# Mutating a nanobody against a bacterial SCP domain protein

The starting design is a 118-residue nanobody that sits with CDR2, CDR3 and part of its framework against a bacterial SCP orthologue domain-containing protein from Bifidobacteriaceae.

Target sequence: MSVILERDIKRGQCAWQSWRESAIKALGDGVEATQINSNILNISLSDEALAVRYSLYLLENKVPGCAVEVRVAPFGAVKILEGPASDPHNLTPPDVIELEPKVWLRLASGVTKWHQEQDFGNISAIGERDDLSDILPL

Starting nanobody: ELQLVESGGGLVQAGGSLTVSCAASGRTFSINAMGWSRQAPGKERELVAVIDRSGAAYYADTVKGRFTISRDNAKNTLYLQMNSLKPEDTAMYYCAASLSPESFLAYWGQGTQVTVSG

In silico complex, binder last:
Amino acid sequence: MSVILERDIKRGQCAWQSWRESAIKALGDGVEATQINSNILNISLSDEALAVRYSLYLLENKVPGCAVEVRVAPFGAVKILEGPASDPHNLTPPDVIELEPKVWLRLASGVTKWHQEQDFGNISAIGERDDLSDILPL
Amino acid sequence: ELQLVESGGGLVQAGGSLTVSCAASGRTFSINAMGWSRQAPGKERELVAVIDRSGAAYYADTVKGRFTISRDNAKNTLYLQMNSLKPEDTAMYYCAASLSPESFLAYWGQGTQVTVSG
């Protein structure tokens, strides 16, 4: 089960790269990092959805597992990070991190850091594994 | 199985308004998000609007301020109110839904045609 369909991977990669490049350019033009979003970058809703789904696919490949669910509603969600080896069926519910699309894309691209978004109240997390700063940016 | 049936399309003059509807049946309790896409002849399908389980709505910039997505959970019906219509809004409009946070808009209807003249 994949957050992005195989036929969409190429388009997803392009959309993700375009989002990241546009965001870095906006930073260089003086746009404040926490104000960057797809609207300011003139990126379509379709391309934002693809960028989210592709970047979540990258996250899943970087740190595979089922201990934490990262939700970027409405575009997708992945489970990441290994839980205890003694619980192979993962009977404990995963910890949950929920982010708006713009927040996820900023963090994944390195436009903002985890603590910046956290200080703005932009990260909703339930559980002990509620900090992805060591694995971001992608 | 989840089924999505669009209705309400038609011919409208530029500057006019139209509402398209999508009736959902089947596994409707499992619906996570719903949305509208459109496809004009010779163009790629584009996402127009999405409404999530919480009722938060997301719009393409090309329709923001003119279109409103809404959802009646009691009737399992999705609406798209389209105001200030332009010829470039002419397209086949497709209802879509997802049944989980992991899968995005995987279920689709057959579409309803909206034609804006003038």

All structures and binding outcomes here are computed, not measured. Numbering is sequential along each chain, not by an antibody scheme.

Binder V50 and Y58 rest on target P74, while binder F104 lies against target A49, R53, P74 and F75. In the binder's framework, L47 meets target L45 and S46. Each step mutates the running best, initially this design.

## 1. V50S and Y58V

Both CDR2 residues contact target loop residue P74. If V50S and Y58V go into the binder, is the complex more or less stable?

Prediction: Much less stable, with no reliable pose. Lost nonpolar contact may be responsible, though neither mutation can be singled out.

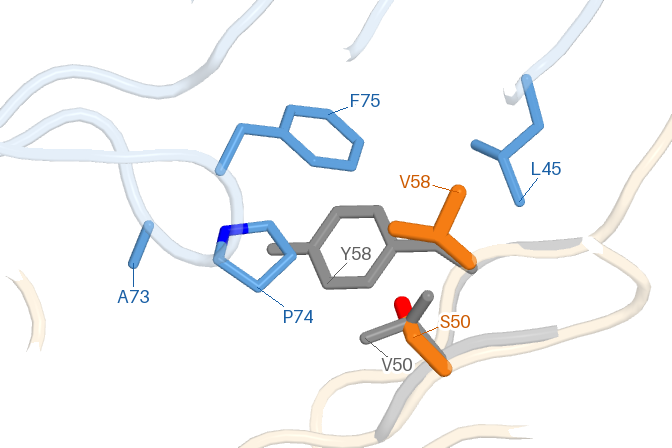
V50S and Y58V overlaid on the earlier pose, with old side chains gray, new ones orange, and target L45, A73, P74 and F75 blue. Here and below, any dashes link polar atoms that lie close in one sampled model; the discussion ignores those that don't recur across predictions.

## 2. E102D

Binder E102, in CDR3, lies near the similarly charged target E69. Does E102D raise binding?

Prediction: It doesn't; it lowers it. D102 only grazes target M1, S2, V3 and A77, perhaps because it keeps the charge while losing reach.

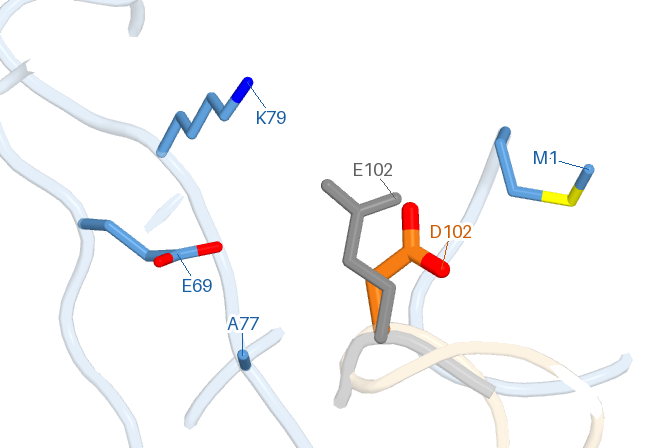
E102D with target M1, E69, A77 and K79.

## 3. Y58A

Binder Y58 leans on target P74. What happens to binding when the binder carries Y58A?

Prediction: Binding probably improves greatly, and this becomes the running best. The pose shifts: A58 meets target P74 and F75, and binder D52 reaches P74. Binder L47 loses a backbone hydrogen bond to target S46, but binder E102 escapes target E69. Removing bulk seems to allow a closer fit.

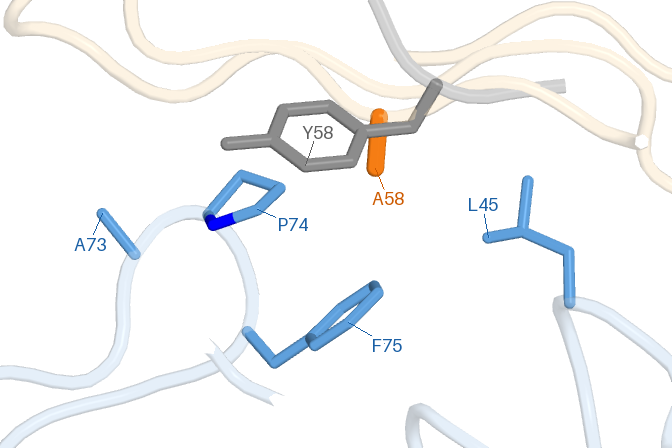
Y58A with target L45, A73, P74 and F75.

## 4. E102M

Binder E102 now rests against target L5. Would you keep the E102M variant or drop it?

Prediction: Drop it; binding suffers. M102 merely brushes target S2 and R53. A long, polar side chain may suit this spot better.

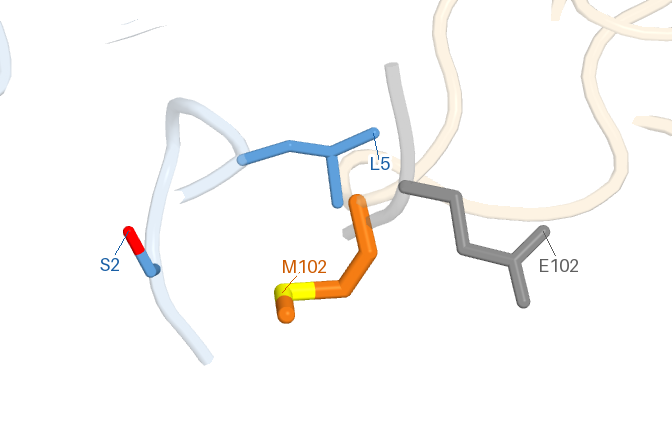
E102M with target S2 and L5.

## 5. D52E

Binder D52, in CDR2, contacts target P74. Does D52E make the association less stable?

Prediction: Yes, far less stable, and no dependable pose emerges. The charge is unchanged, so the extra methylene probably crowds the target loop.

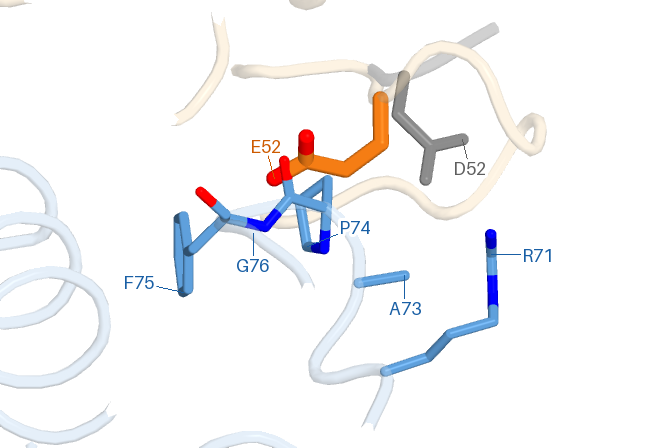
D52E overlaid on the earlier pose, with target R71 and A73 to G76.

## 6. S100D and P101S

In the binder's CDR3, S100 has no consistent partner and P101 skims target S2 and R53. Is S100D with P101S a gain-of-affinity pair?

Prediction: No, affinity is about unchanged, and the running best stays. D100 finds no lasting contact, while S101 grazes target L5. The mutations could be neutral or could cancel.

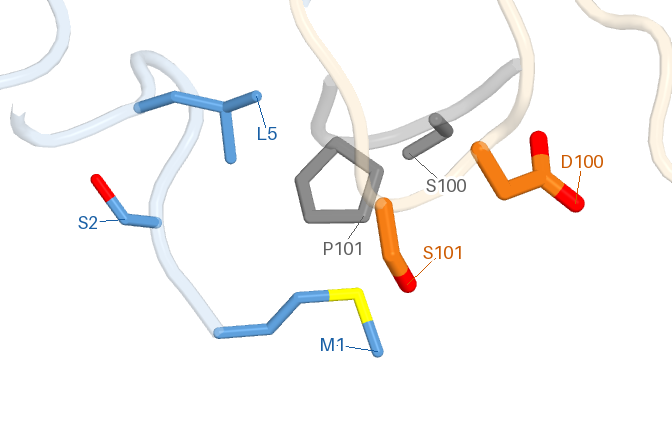
S100D and P101S with target M1, S2 and L5.

## 7. A56L

Binder A56, in CDR2, lightly touches target A73 and P74. With A56L, is the complex more or less stable?

Prediction: Much less stable. L56 presses on target A73, but binder A58 loses target F75. The larger side chain may prop CDR2 away from a more valuable contact.

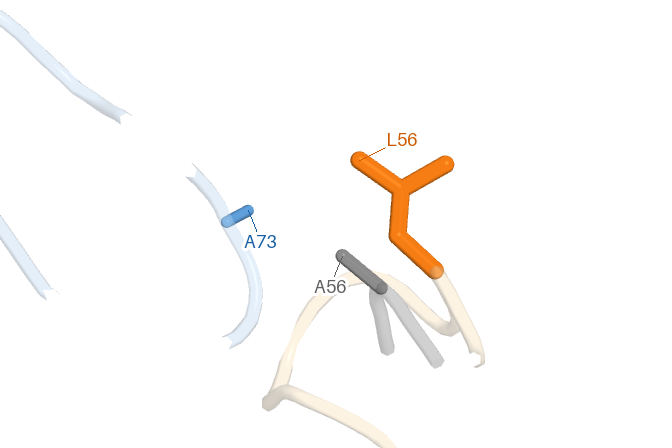
A56L with target A73.

## 8. A58F and Y59M

Binder A58 nestles against target P74 and F75, and its neighbour Y59 brushes target L45. Do A58F and Y59M raise binding?

Prediction: They don't; they lower it sharply, leaving no credible pose. Renewed bulk at 58 is a plausible cause, though Y59M may contribute.

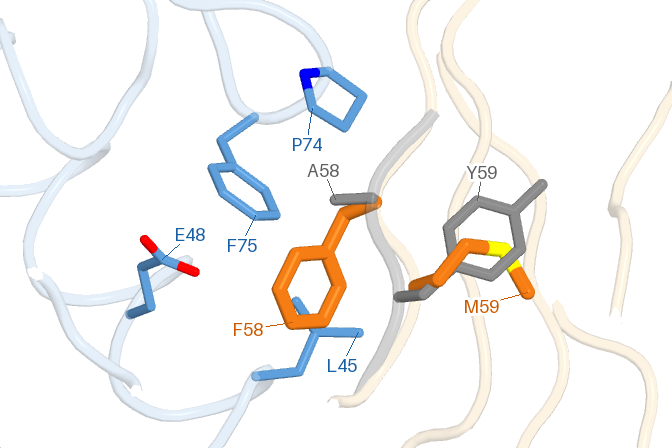
A58F and Y59M overlaid on the earlier pose, with target L45, E48, P74 and F75.

## 9. S100D

Binder S100 makes no regular contact with the target. What happens to binding with S100D alone?

Prediction: Binding probably improves, and S100D joins Y58A in the running best. D100 also lacks a partner, so contacts don't explain the gain. The comparison suggests that P101S offsets it in step 6.

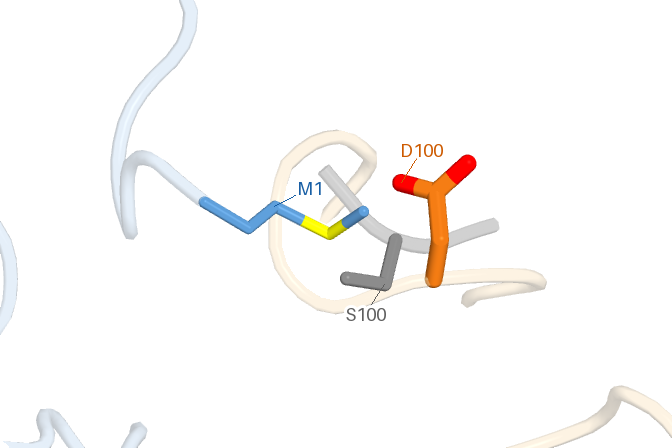
S100D with target M1.

## 10. Y59M and F104N

Binder Y59 skims target L45, while F104, in CDR3, lies against target A49, R53 and F75. Would you keep or drop a variant carrying Y59M and F104N?

Prediction: Drop it; binding suffers badly. The nanobody sits differently, with M59 unengaged and N104 grazing target C66. Losing the aromatic ring is a likely cause, but the pair doesn't isolate it.

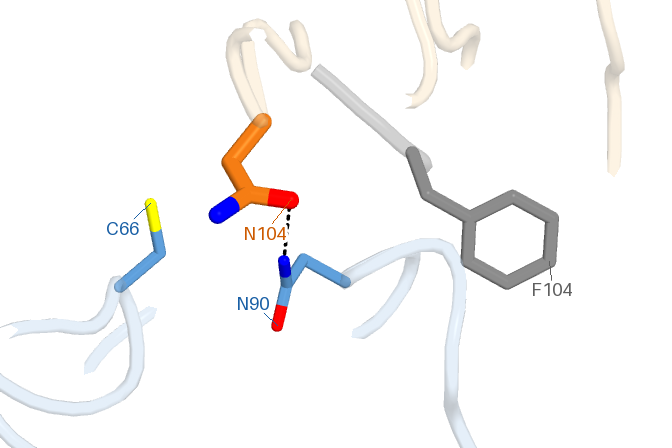
F104N with target C66 and N90, the old binder overlaid on the new pose.

## 11. A58Q

Binder A58 offers just a methyl group to target P74 and F75. Does A58Q make the association less stable?

Prediction: Yes, far less stable, with no convincing pose. Glutamine is probably too long and polar for this nonpolar patch.

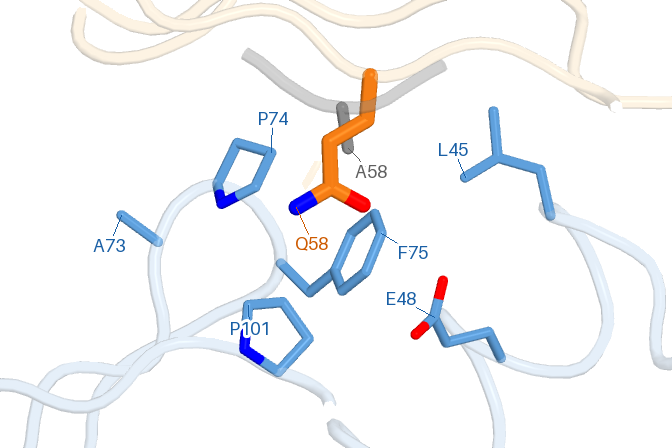
A58Q overlaid on the earlier pose, with target residues including L45, E48, P74 and F75.

## 12. F104V

Binder F104 spans target helix residues A49 and R53 and strand residue F75. Is F104V a gain-of-affinity mutation?

Prediction: No, it greatly reduces affinity. V104 scarcely reaches target D8 and R53, and a backbone hydrogen bond to that arginine passes from binder P101 to S103. Hydrophobicity without the ring's size and shape seems insufficient.

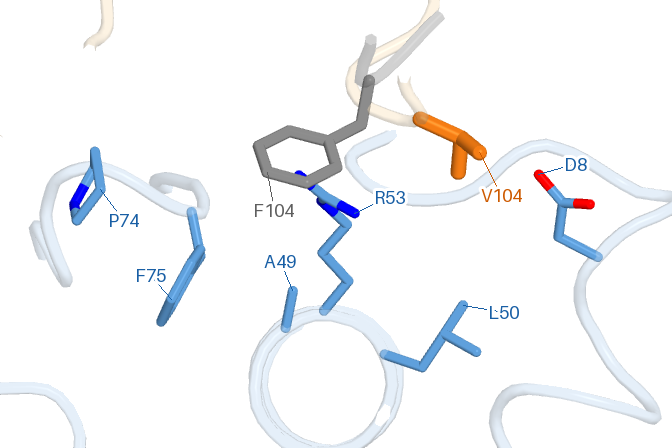
F104V with target D8, A49, L50, R53, P74 and F75.

## 13. D52N

Binder D52 sits against target P74, and asparagine is its uncharged counterpart. With D52N, is the complex more or less stable?

Prediction: Less stable. N52 still meets target P74, but binder V50 no longer does, and binder P101 loses its backbone hydrogen bond to target R53. Alongside D52E, this suggests that both charge and length matter.

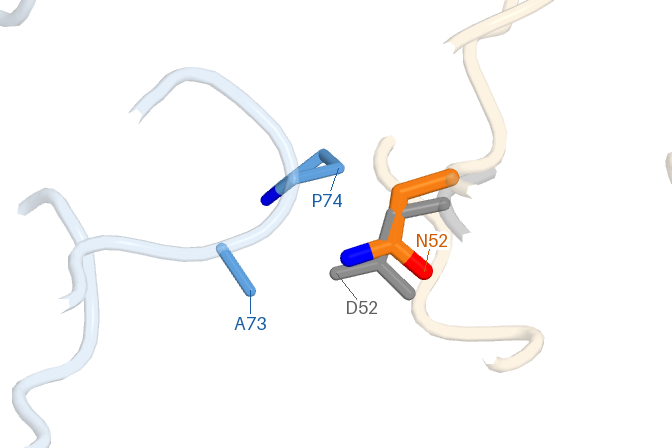
D52N with target A73 and P74.

## 14. S54L and A106D

Neither binder S54, in CDR2, nor A106, in CDR3, consistently touches the target. Do S54L and A106D raise binding?

Prediction: They do, and both enter the running best. D106 forms a salt bridge with target R7, binder S103 gains a backbone hydrogen bond to target R53, and L54 stays unengaged. The charge pair may explain the gain, though this step cannot apportion credit.

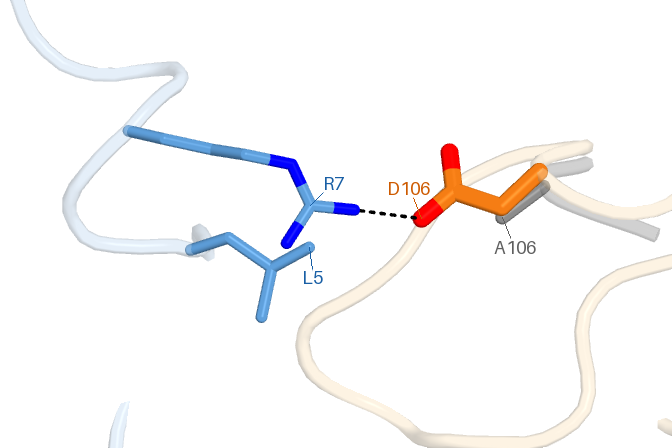
A106D with target L5 and R7.

## 15. R53A

The binder's own R53, in CDR2, has no persistent target contact. What happens to binding when the binder carries R53A?

Prediction: Binding probably deteriorates severely. A53 has no partner either, so contacts leave the loss unexplained.

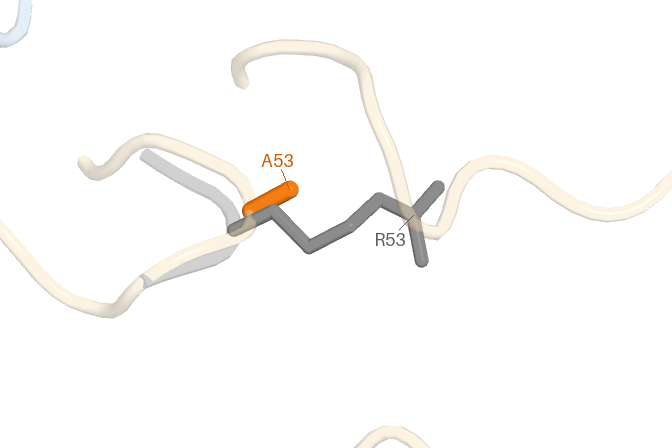
Binder R53A, with no target residue near enough to draw.

## 16. D106N

Binder D106 pairs with target R7. Would you keep the D106N variant or drop it?

Prediction: Drop it; binding suffers greatly. N106 only brushes target R7, and binder L47 loses contact with target S46. Since asparagine is similar in size, the negative charge appears to be what counts.

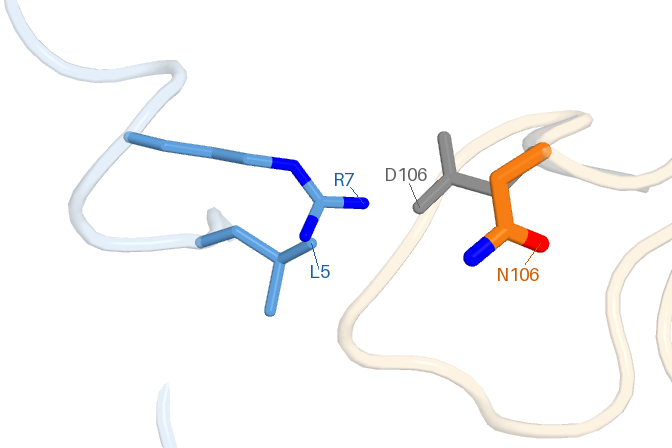
D106N with target L5 and R7.

## What this target wants

The best design overall comes from step 14 and carries S54L, Y58A, S100D and A106D. It is predicted to bind far better than the start, with a confidently modelled interface.

Final sequence: ELQLVESGGGLVQAGGSLTVSCAASGRTFSINAMGWSRQAPGKERELVAVIDRLGAAAYADTVKGRFTISRDNAKNTLYLQMNSLKPEDTAMYYCAASLDPESFLDYWGQGTQVTVSG

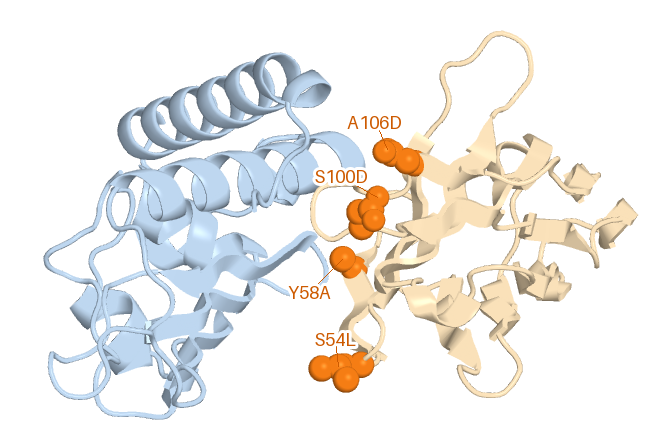
The whole final complex, target pale blue and binder pale orange, with side chains that differ from the start as orange spheres.

Around target P74 and F75, the predictions favor a compact CDR2: valine at 50, aspartate at 52 and alanine at 58, with a small neighbour at 56. The binder's framework extends the interface, setting L47 against target L45 and S46 and hydrogen bonding D61 to target N39.

In CDR3, they favor an aromatic ring at 104 against target A49, R53 and F75, and a negative charge at 106 opposite target R7. Binder residues 101 to 103 make backbone hydrogen bonds to target R53, with glutamate preferred at 102, beside target S2 and L5. Binder R53 and D100 are also favored, despite lacking regular contacts.

The predictions argue against enlarging binder positions 52, 56 or 58, neutralizing D52 or D106, shrinking F104, or assuming that a residue without contacts is free to change.